Mutating a minibinder against an HK97 gp10 family phage protein

The binder covered a largely hydrophobic surface of the target, an HK97 gp10 family phage protein from Hyphomicrobiales, spanning several helices and an adjoining strand. All structures and binding changes described here came from computation, and none was checked by measurement.

Target sequence: MANDGLDDLMKAFDRVKKAPRDAVLKALATSAESIASTQRALAPEDTGALKDSITVTLPGQSTPPYSQPGGNRVAGDNEVIITVGDTDTRYPHLVEYGTSKTDAQPFFWPGFRLQRKRAQQRIDRAGRKALRDAWDGKSSE

Starting binder, 83 residues: QLSEDEIEEIILAIALRFYDELFGGDSAAAKRLSAASLRKFLKSGDDDEDEDEEDDEFTFSLGRTALRLAKLLYRRVRKKLRR

Predicted starting complex, target first:
């Protein structure tokens, strides 16, 4: 391998080692909001509180108190969390799964399932484009 | 000149470092893969066709995205070093 090739490799790696992260996180946030929008469209429209409690939590932020699934927690540096529910809206699981007195009206998981593959494809495309552009020296700005 | 085996080890080291910088080993998807399986995945000839693996239902599989990006990088570096 020529010294020129190794120099070019080191320069290319310096360009690409962080380039996909911003693109992936942006696409992740966009995808999470698209999923949340689908979930909101499927949610029963009684008061609007249920659909308004669907929350996208970005890296480093806390999910709303009493949110589902998983309760209140902090999203990791590379994690975006979609939840439903908050202090004022604690009943999403009853709507999703129903009760002995009411039929289930699923919205959260169907909305996620409807969009999951498209969301993953968007994230993959954004990351791959950013990596290729950085590798080729085209992605600055 | 570097041997074929040395070139492959350089490419793998770069791809593994890239994976670590993106997502590290903390994701649930990364915890399901042994180090040997990760190395094997990075070297495989599989295309971008998705496996229908079950992911955690409430979070996106950033581990899967990181693996695919590392594999793309692996291929780009390999092409660069062999030309």
């Amino acid at each position: 391998m020529a010294n020129d090739g190794l120099d070019d490799l080191m320069k290319a790696f310096d360009r690409v080692k962080k380039a996909p992260r911003d693109a992936v996180l942006k696409a992740l946030a966009t995808s999470a909001e698209s999923i949340a929008s689908t979930q909101r469209a499927l949610a029963p429209e009684d008061t609007g509180a249920l659909k308004d409690s669907i929350t996208v939590t970005l890296p480093g932020q806390s999910t709303p108190p009493y949110s589902q699934p998983g309760g209140n927690r902090v999203a990791g540096d590379n994690e975006v969390i979609i939840t439903v529910g908050d202090t004022d809206t604690r009943y999403p699981h009853l709507v999703e799964y129903g009760t002995s007195k009411t039929d289930a009206q699923p919205f959260f998981w169907p909305g996620f399932r409807l969009q999951r593959k498209r969301a993953q494809q968007r994230i993959d495309r954004a990351g791959r484009k950013a990596l290729r552009d950085a590798w080729d020296g085209k992605s600055s700005e | 000149q570097l041997s074929e085996d040395e070139i492959e080890e350089i490419i793998l080291a770069i791809a593994l470092r890239f994976y670590d910088e993106l997502f590290g080993g903390d994701s649930a998807a990364a915890k399901r893969l042994s180090a040997a399986s990760l190395r094997k995945f990075l070297k495989s000839g599989d295309d971008d066709e998705d496996e229908d693996e079950e992911d955690d239902e409430f979070t996106f599989s950033l581990g899967r995205t990181a693996l695919r990006l590392a594999k793309l990088l692996y291929r780009r570096v390999r092409k660069k070093l062999r030309r």

Round 1. The binder received Thr59→His + Leu62→Asp + Lys80→Phe. Its strand residue Thr59 had touched target Glu79, while in helix 3 Leu62 had met target Val24, Leu28 and Asn78, and Lys80 target Trp135. The variant ranked worse than the start and could not be placed reliably. A charge among those nonpolar neighbors of position 62 was a plausible cause, though not an isolated one.

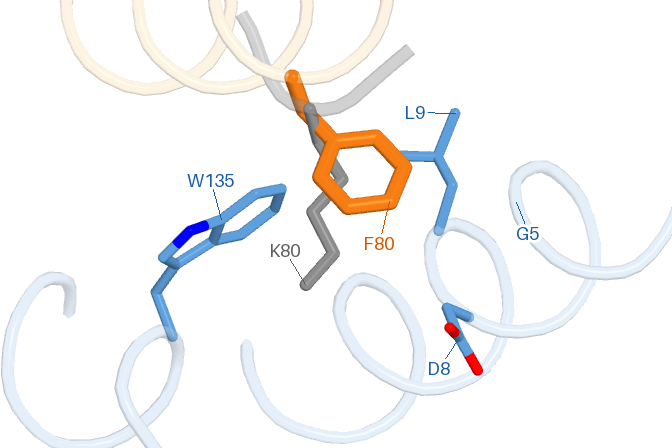
Lys80→Phe near target Asp8, Leu9 and Trp135, with the old side chain gray, the new one orange and target residues blue. Here and below, any dashes link polar atoms that lie close in one sampled model; the description keeps to bonds found in a majority of the models.

Round 2. Arg76→Lys changed a helix 3 residue that lay against target Arg132 and Trp135. Predicted binding was stronger, and this became the current lead. Lysine kept the tryptophan contact but no longer crowded the target arginine, probably easing repulsion between positive charges.

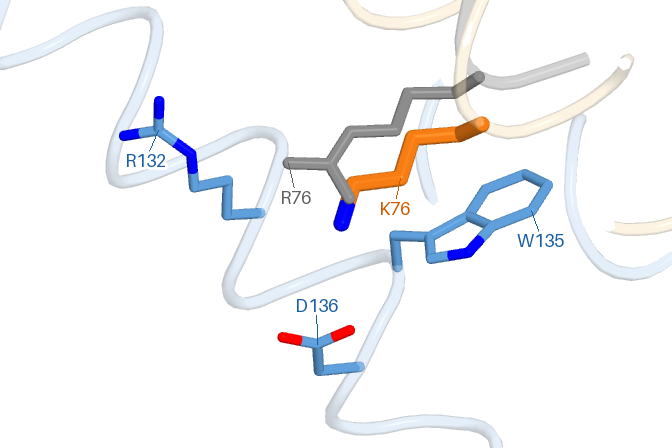
Arg76→Lys beside target Arg132, Trp135 and Asp136.

Round 3. In Asp56→Pro + Arg68→Phe, the binder's loop aspartate had no lasting contact, and its helix 3 arginine only grazed target Asp124 and Arg128. Computed binding went down, with no dependable pose. Phenylalanine could not pair with the aspartate as arginine had in the starting design, but the proline may also have mattered.

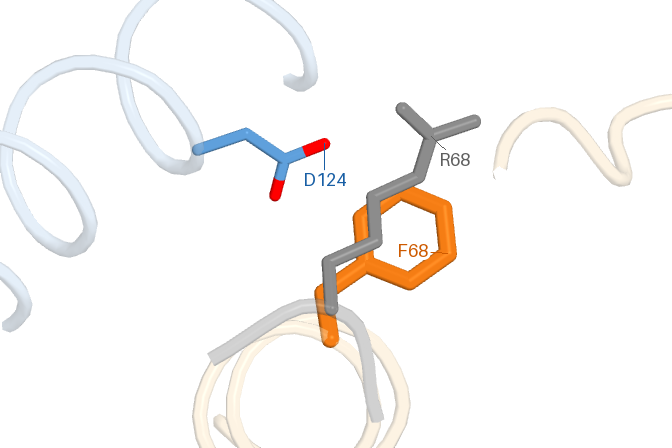
Arg68→Phe near target Asp124.

Round 4. Leu73→Trp enlarged a helix 3 side chain nestled among target Phe13, Leu131 and Trp135. It ranked far worse, and the binding mode became uncertain. The indole ring was probably too large for a space that leucine already filled.

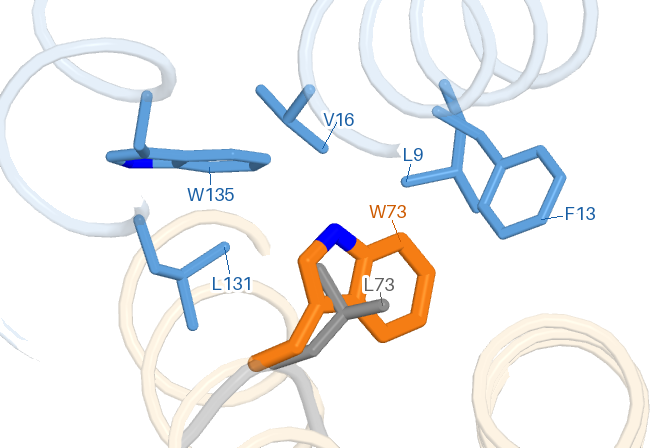
Leu73→Trp among target Leu9, Phe13, Val16, Leu131 and Trp135.

Round 5. Phe58→Gly + Phe60→Ile + Leu62→Thr altered the binder's strand and its flanks. Phe58 had rested on target Trp109 and Phe112; Phe60 on target Leu28, Ile35, Phe112, Ala119 and Ile123; and Leu62 on target Val24 and Asn78. The design was expected to be a stronger binder and became the current lead.

Gly58, Ile60 and Thr62 formed backbone hydrogen bonds with target Ile82, Val80 and Asn78, respectively, and Ile60 fitted against target Leu28, Ser31, Ala32, Ile35, Val80 and Phe112. Together, the smaller side chains seemed to let the two strands pair, a geometry that β-branched isoleucine and threonine suit.

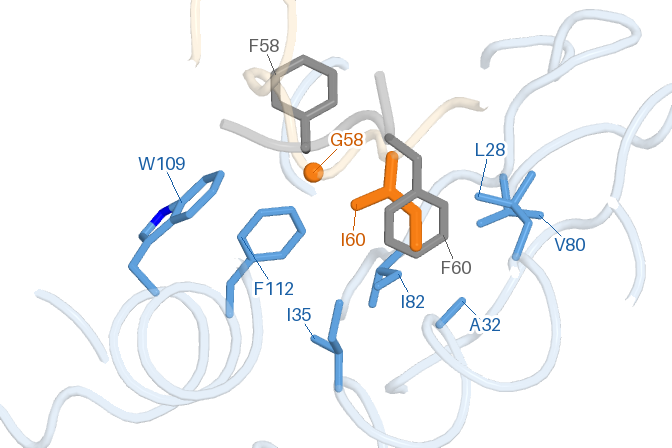
Phe60→Ile and Phe58→Gly near target Leu28, Ile35, Val80, Ile82 and Phe112, with the old binder superimposed on the new pose.

Round 6. Next came Asp52→Ser + Gly58→Asp + Arg68→Asp. Binder Asp52 had no regular partner, Gly58 bonded to the backbone of target Ile82, and Arg68 formed a salt bridge with target Asp124. Predicted binding was much weaker. Asp58 gained a salt bridge to target Arg113 but lost the backbone bond, while Asp68 faced a like charge in target Asp124. Either change could have outweighed the gain.

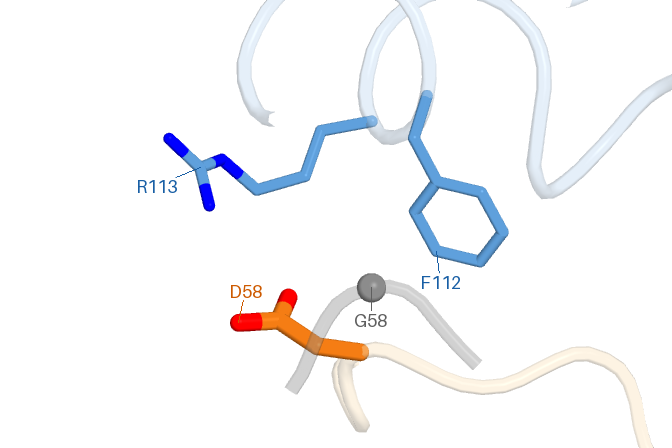
Gly58→Asp near target Phe112 and Arg113, with the old binder overlaid on the new pose.

Round 7. Asp55→Tyr + Ile60→Val replaced a loop residue touching target Arg116 and the strand residue in the pocket around target Leu28. The ranking hardly moved, and the current lead stayed. Tyr55 added target Trp109 and Phe112, whereas Val60 kept its backbone bond but lost packing with target Ser31, Ala32, Ile35 and Val80. Gain and loss may have cancelled.

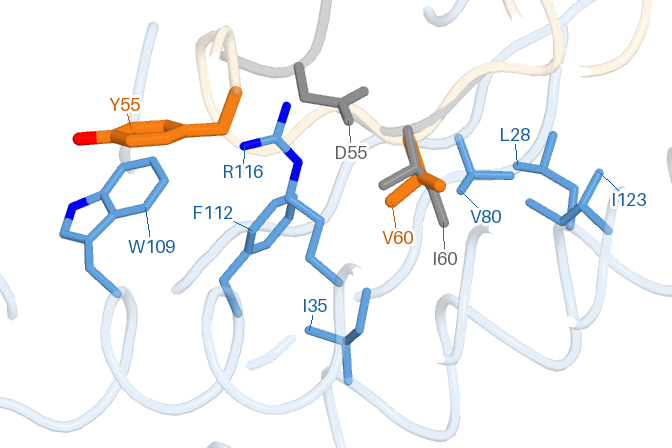
Ile60→Val and Asp55→Tyr with target Leu28, Ile35, Trp109, Phe112 and Arg116.

Round 8. Leu22→Met + Phe23→Leu changed helix 1, where Leu22 had contacted target Pro20 and Arg21, and Phe23 target Asn78. Computed binding went up, making this the current lead. Met22 additionally reached target Val24, and the backbone of Leu23 hydrogen-bonded to target Asn78. A longer, flexible side chain beside a less bulky one may have seated the helix more closely.

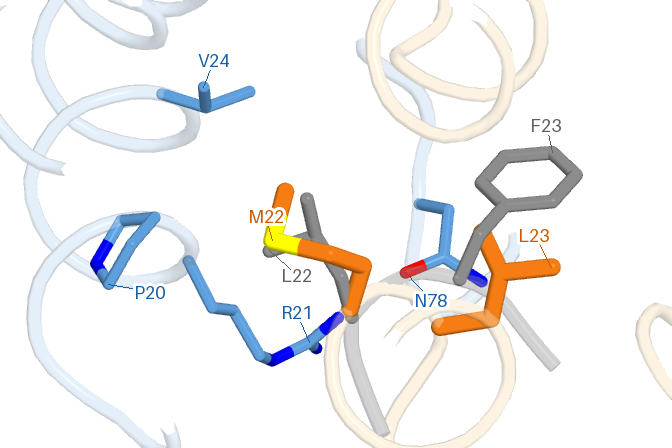
Leu22→Met and Phe23→Leu by target Pro20, Arg21, Val24 and Asn78.

Round 9. Glu57→Pro + Leu72→Glu involved a loop glutamate holding target Arg73 through a salt bridge and a backbone hydrogen bond, and a helix 3 leucine against target Leu131. Predicted binding was about the same, so neither was kept. Pro57 retained the hydrogen bond and traded the salt bridge for packing on target Pro69, apparently a fair exchange. Glu72 still touched target Leu131.

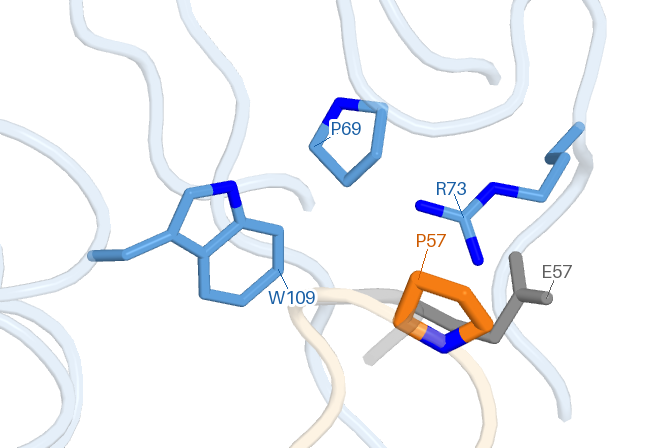
Glu57→Pro near target Pro69, Arg73 and Trp109.

Round 10. Arg68→Tyr + Leu69→Ala substituted the salt-bridge partner of target Asp124 and a helix 3 leucine lying on target Gly127, Arg128 and Leu131. This pair ranked far worse and yielded no trustworthy pose. Giving up a charge pair and neighboring packing together may have loosened the helix.

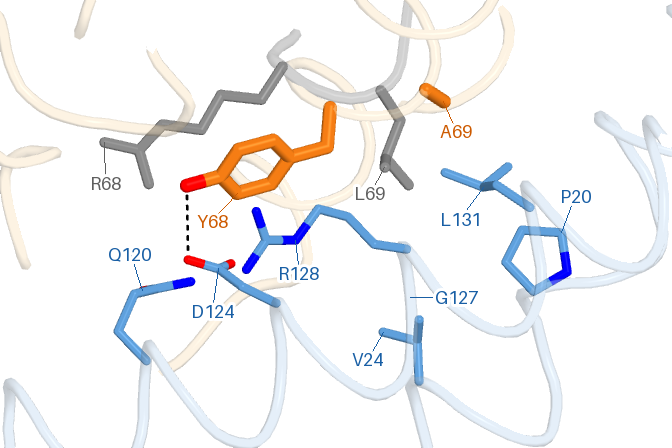
Leu69→Ala and Arg68→Tyr facing target Asp124, Gly127, Arg128 and Leu131.

Round 11. The mutations were Thr59→Ser + Leu69→Ala + Leu72→Phe. Binder Thr59 had touched target Ile81; both leucines had met target Leu131, with Leu69 also covering target Gly127 and Arg128. A much weaker binder was predicted. Ser59 added a hydrogen bond to target Glu79 and Phe72 reached target Arg128, but Ala69 scarcely touched the target. Lost packing and serine's lower strand preference were possible contributors, and the contacts did not single one out.

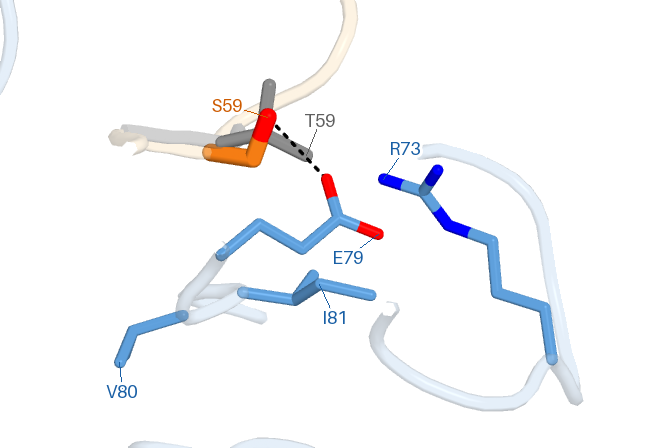
Thr59→Ser beside target Arg73, Glu79, Val80 and Ile81.

Round 12. Ser61→Lys changed a strand residue resting on target Glu79. Computed binding stayed about level, and serine was retained. Lysine only brushed target Asn78, Glu79 and Gln120, so the nearby opposite charge produced no steady salt bridge.

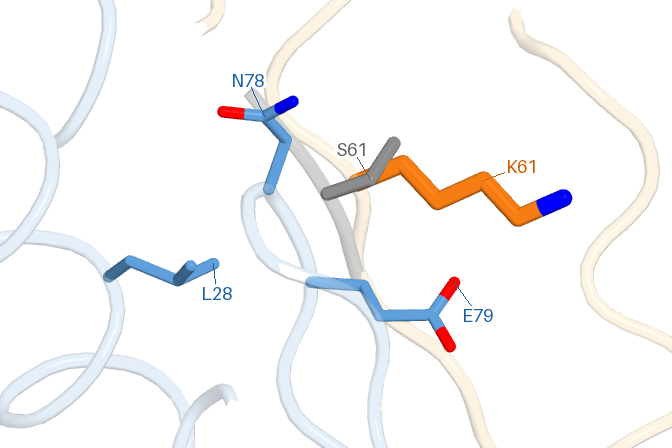
Ser61→Lys near target Leu28, Asn78 and Glu79.

Round 13. Ile14→Leu + Glu51→Asp + Glu57→Pro + Leu67→Arg were made together. Ile14 in helix 1 had touched target Leu9 and Phe13, Glu57 had held target Arg73, and binder Glu51 and Leu67 lacked stable contacts. The variant ranked better and became the current lead.

Leu14 extended to target Met10, Pro57 again met target Pro69, and Asp51 and Arg67 stayed out of steady contact. Wider hydrophobic packing may have helped, but no single mutation could be credited, and the proline had brought no net gain in its round 9 pairing.

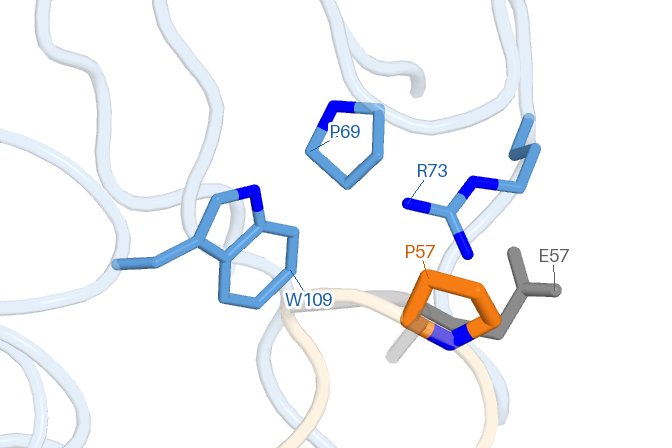
Glu57→Pro alongside target Pro69, Arg73 and Trp109.

Round 14. Ala29→Val + Asp56→Glu + Pro57→Lys + Leu72→Phe followed. In the binder's loops, Ala29 had skimmed target Asp77, Asp56 sat near target Glu79, and Pro57 contacted target Pro69 and Arg73; Leu72 lay on target Arg128 and Leu131. Predicted binding was weaker. Val29 and Glu56 made only glancing contacts, while Lys57 lost target Pro69 and Phe72 lost target Arg128. The reduced packing, or a lysine close to target Arg73, may have been responsible.

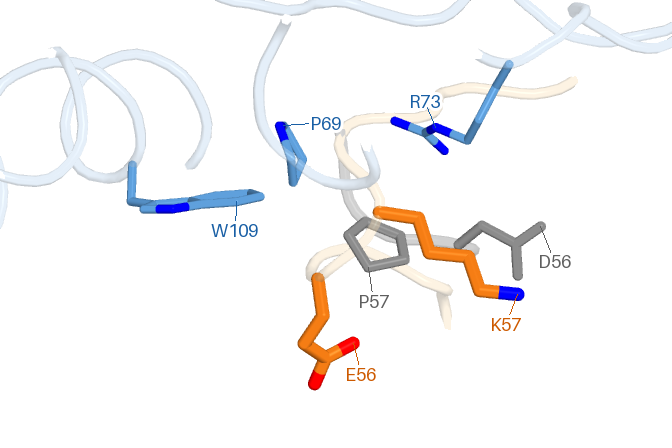
Pro57→Lys and Asp56→Glu near target Pro69, Arg73 and Trp109.

Round 15. Leu14→Gln + Ser27→Lys + Ile60→His + Leu69→Ile changed a loop serine that grazed target Asp77 and three packed residues. Leu14 had met target Leu9, Met10 and Phe13, Ile60 filled the target's Leu28 pocket, and Leu69 touched target Pro20, Gly127, Arg128 and Leu131. Computed binding dropped sharply, leaving no reliable pose. Polar side chains at two hydrophobic sites, binder positions 14 and 60, were the likeliest reason.

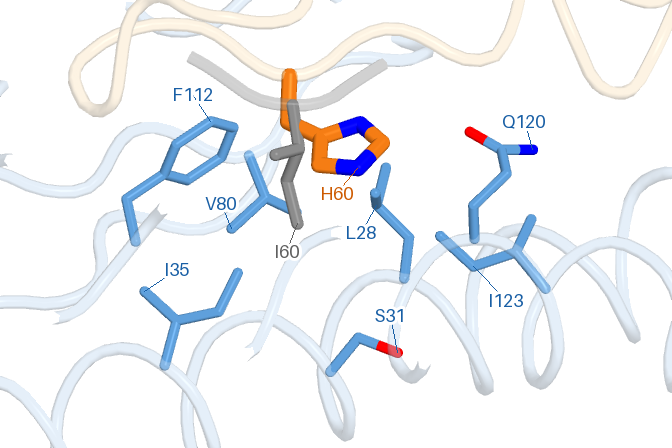
Ile60→His among target Leu28, Ser31, Ile35, Val80 and Phe112.

Round 16. In Leu14→Ile + Leu69→Ala + Lys80→Leu, the two leucines had the contacts just described, and Lys80 touched target Asp8, Leu9 and Trp135. The variant ranked about the same and was not adopted. Ile14 lost target Met10, Ala69 lost most of its packing, and Leu80 kept target Leu9 and Trp135. Binder Glu21 gained a salt bridge with target Lys18, perhaps compensating. Alanine at 69 could therefore be tolerated, and probably did not alone explain rounds 10 and 11.

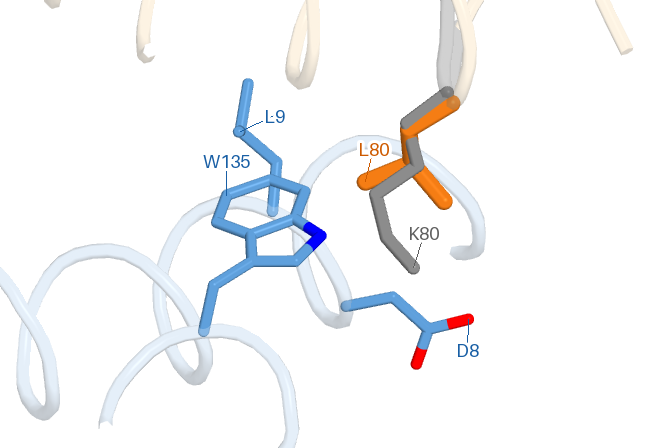
Lys80→Leu beside target Asp8, Leu9 and Trp135.

The best design was that of round 13, which also carried the mutations of rounds 2, 5 and 8. It ranked far better than the start, with a confidently predicted interface.

Final binder: QLSEDEIEEIILALALRFYDEMLGGDSAAAKRLSAASLRKFLKSGDDDEDDDEEDDPGTISTGRTARRLAKLLYRKVRKKLRR

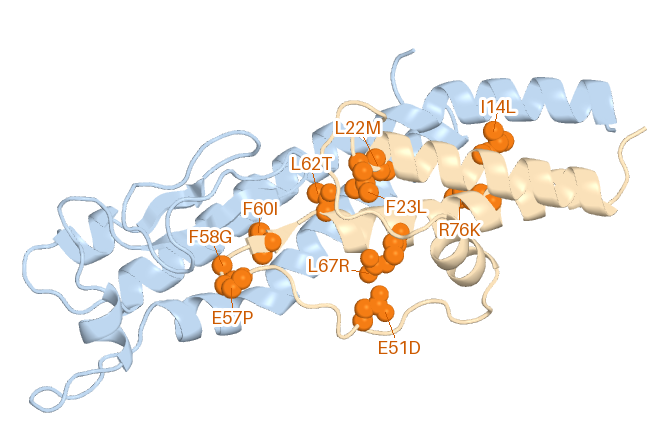
The final complex, with the target pale blue, the binder pale orange and side chains that differ from the start as orange spheres.

The predictions favored a binder that paired its backbone with target Asn78, Val80 and Ile82, using Gly58, Ile60 and Thr62, with the isoleucine in the pocket lined by target Leu28, Ile35 and Phe112. They also favored medium-sized nonpolar side chains on the helices: binder Leu14 and Leu73 against target Phe13, Met22 over target Pro20 and Val24, and Leu72 on target Leu131, with Leu69 more dispensable. For charges, they preferred binder Arg68 opposite target Asp124, and lysine over arginine at binder position 76, near target Arg132.

The clearest thing to avoid was tryptophan at binder position 73. Replacing binder Arg68, or putting aspartate at 58 or 62, phenylalanine at 72, glutamine at 14 or histidine at 60, also accompanied weaker predicted binding, though always alongside other mutations.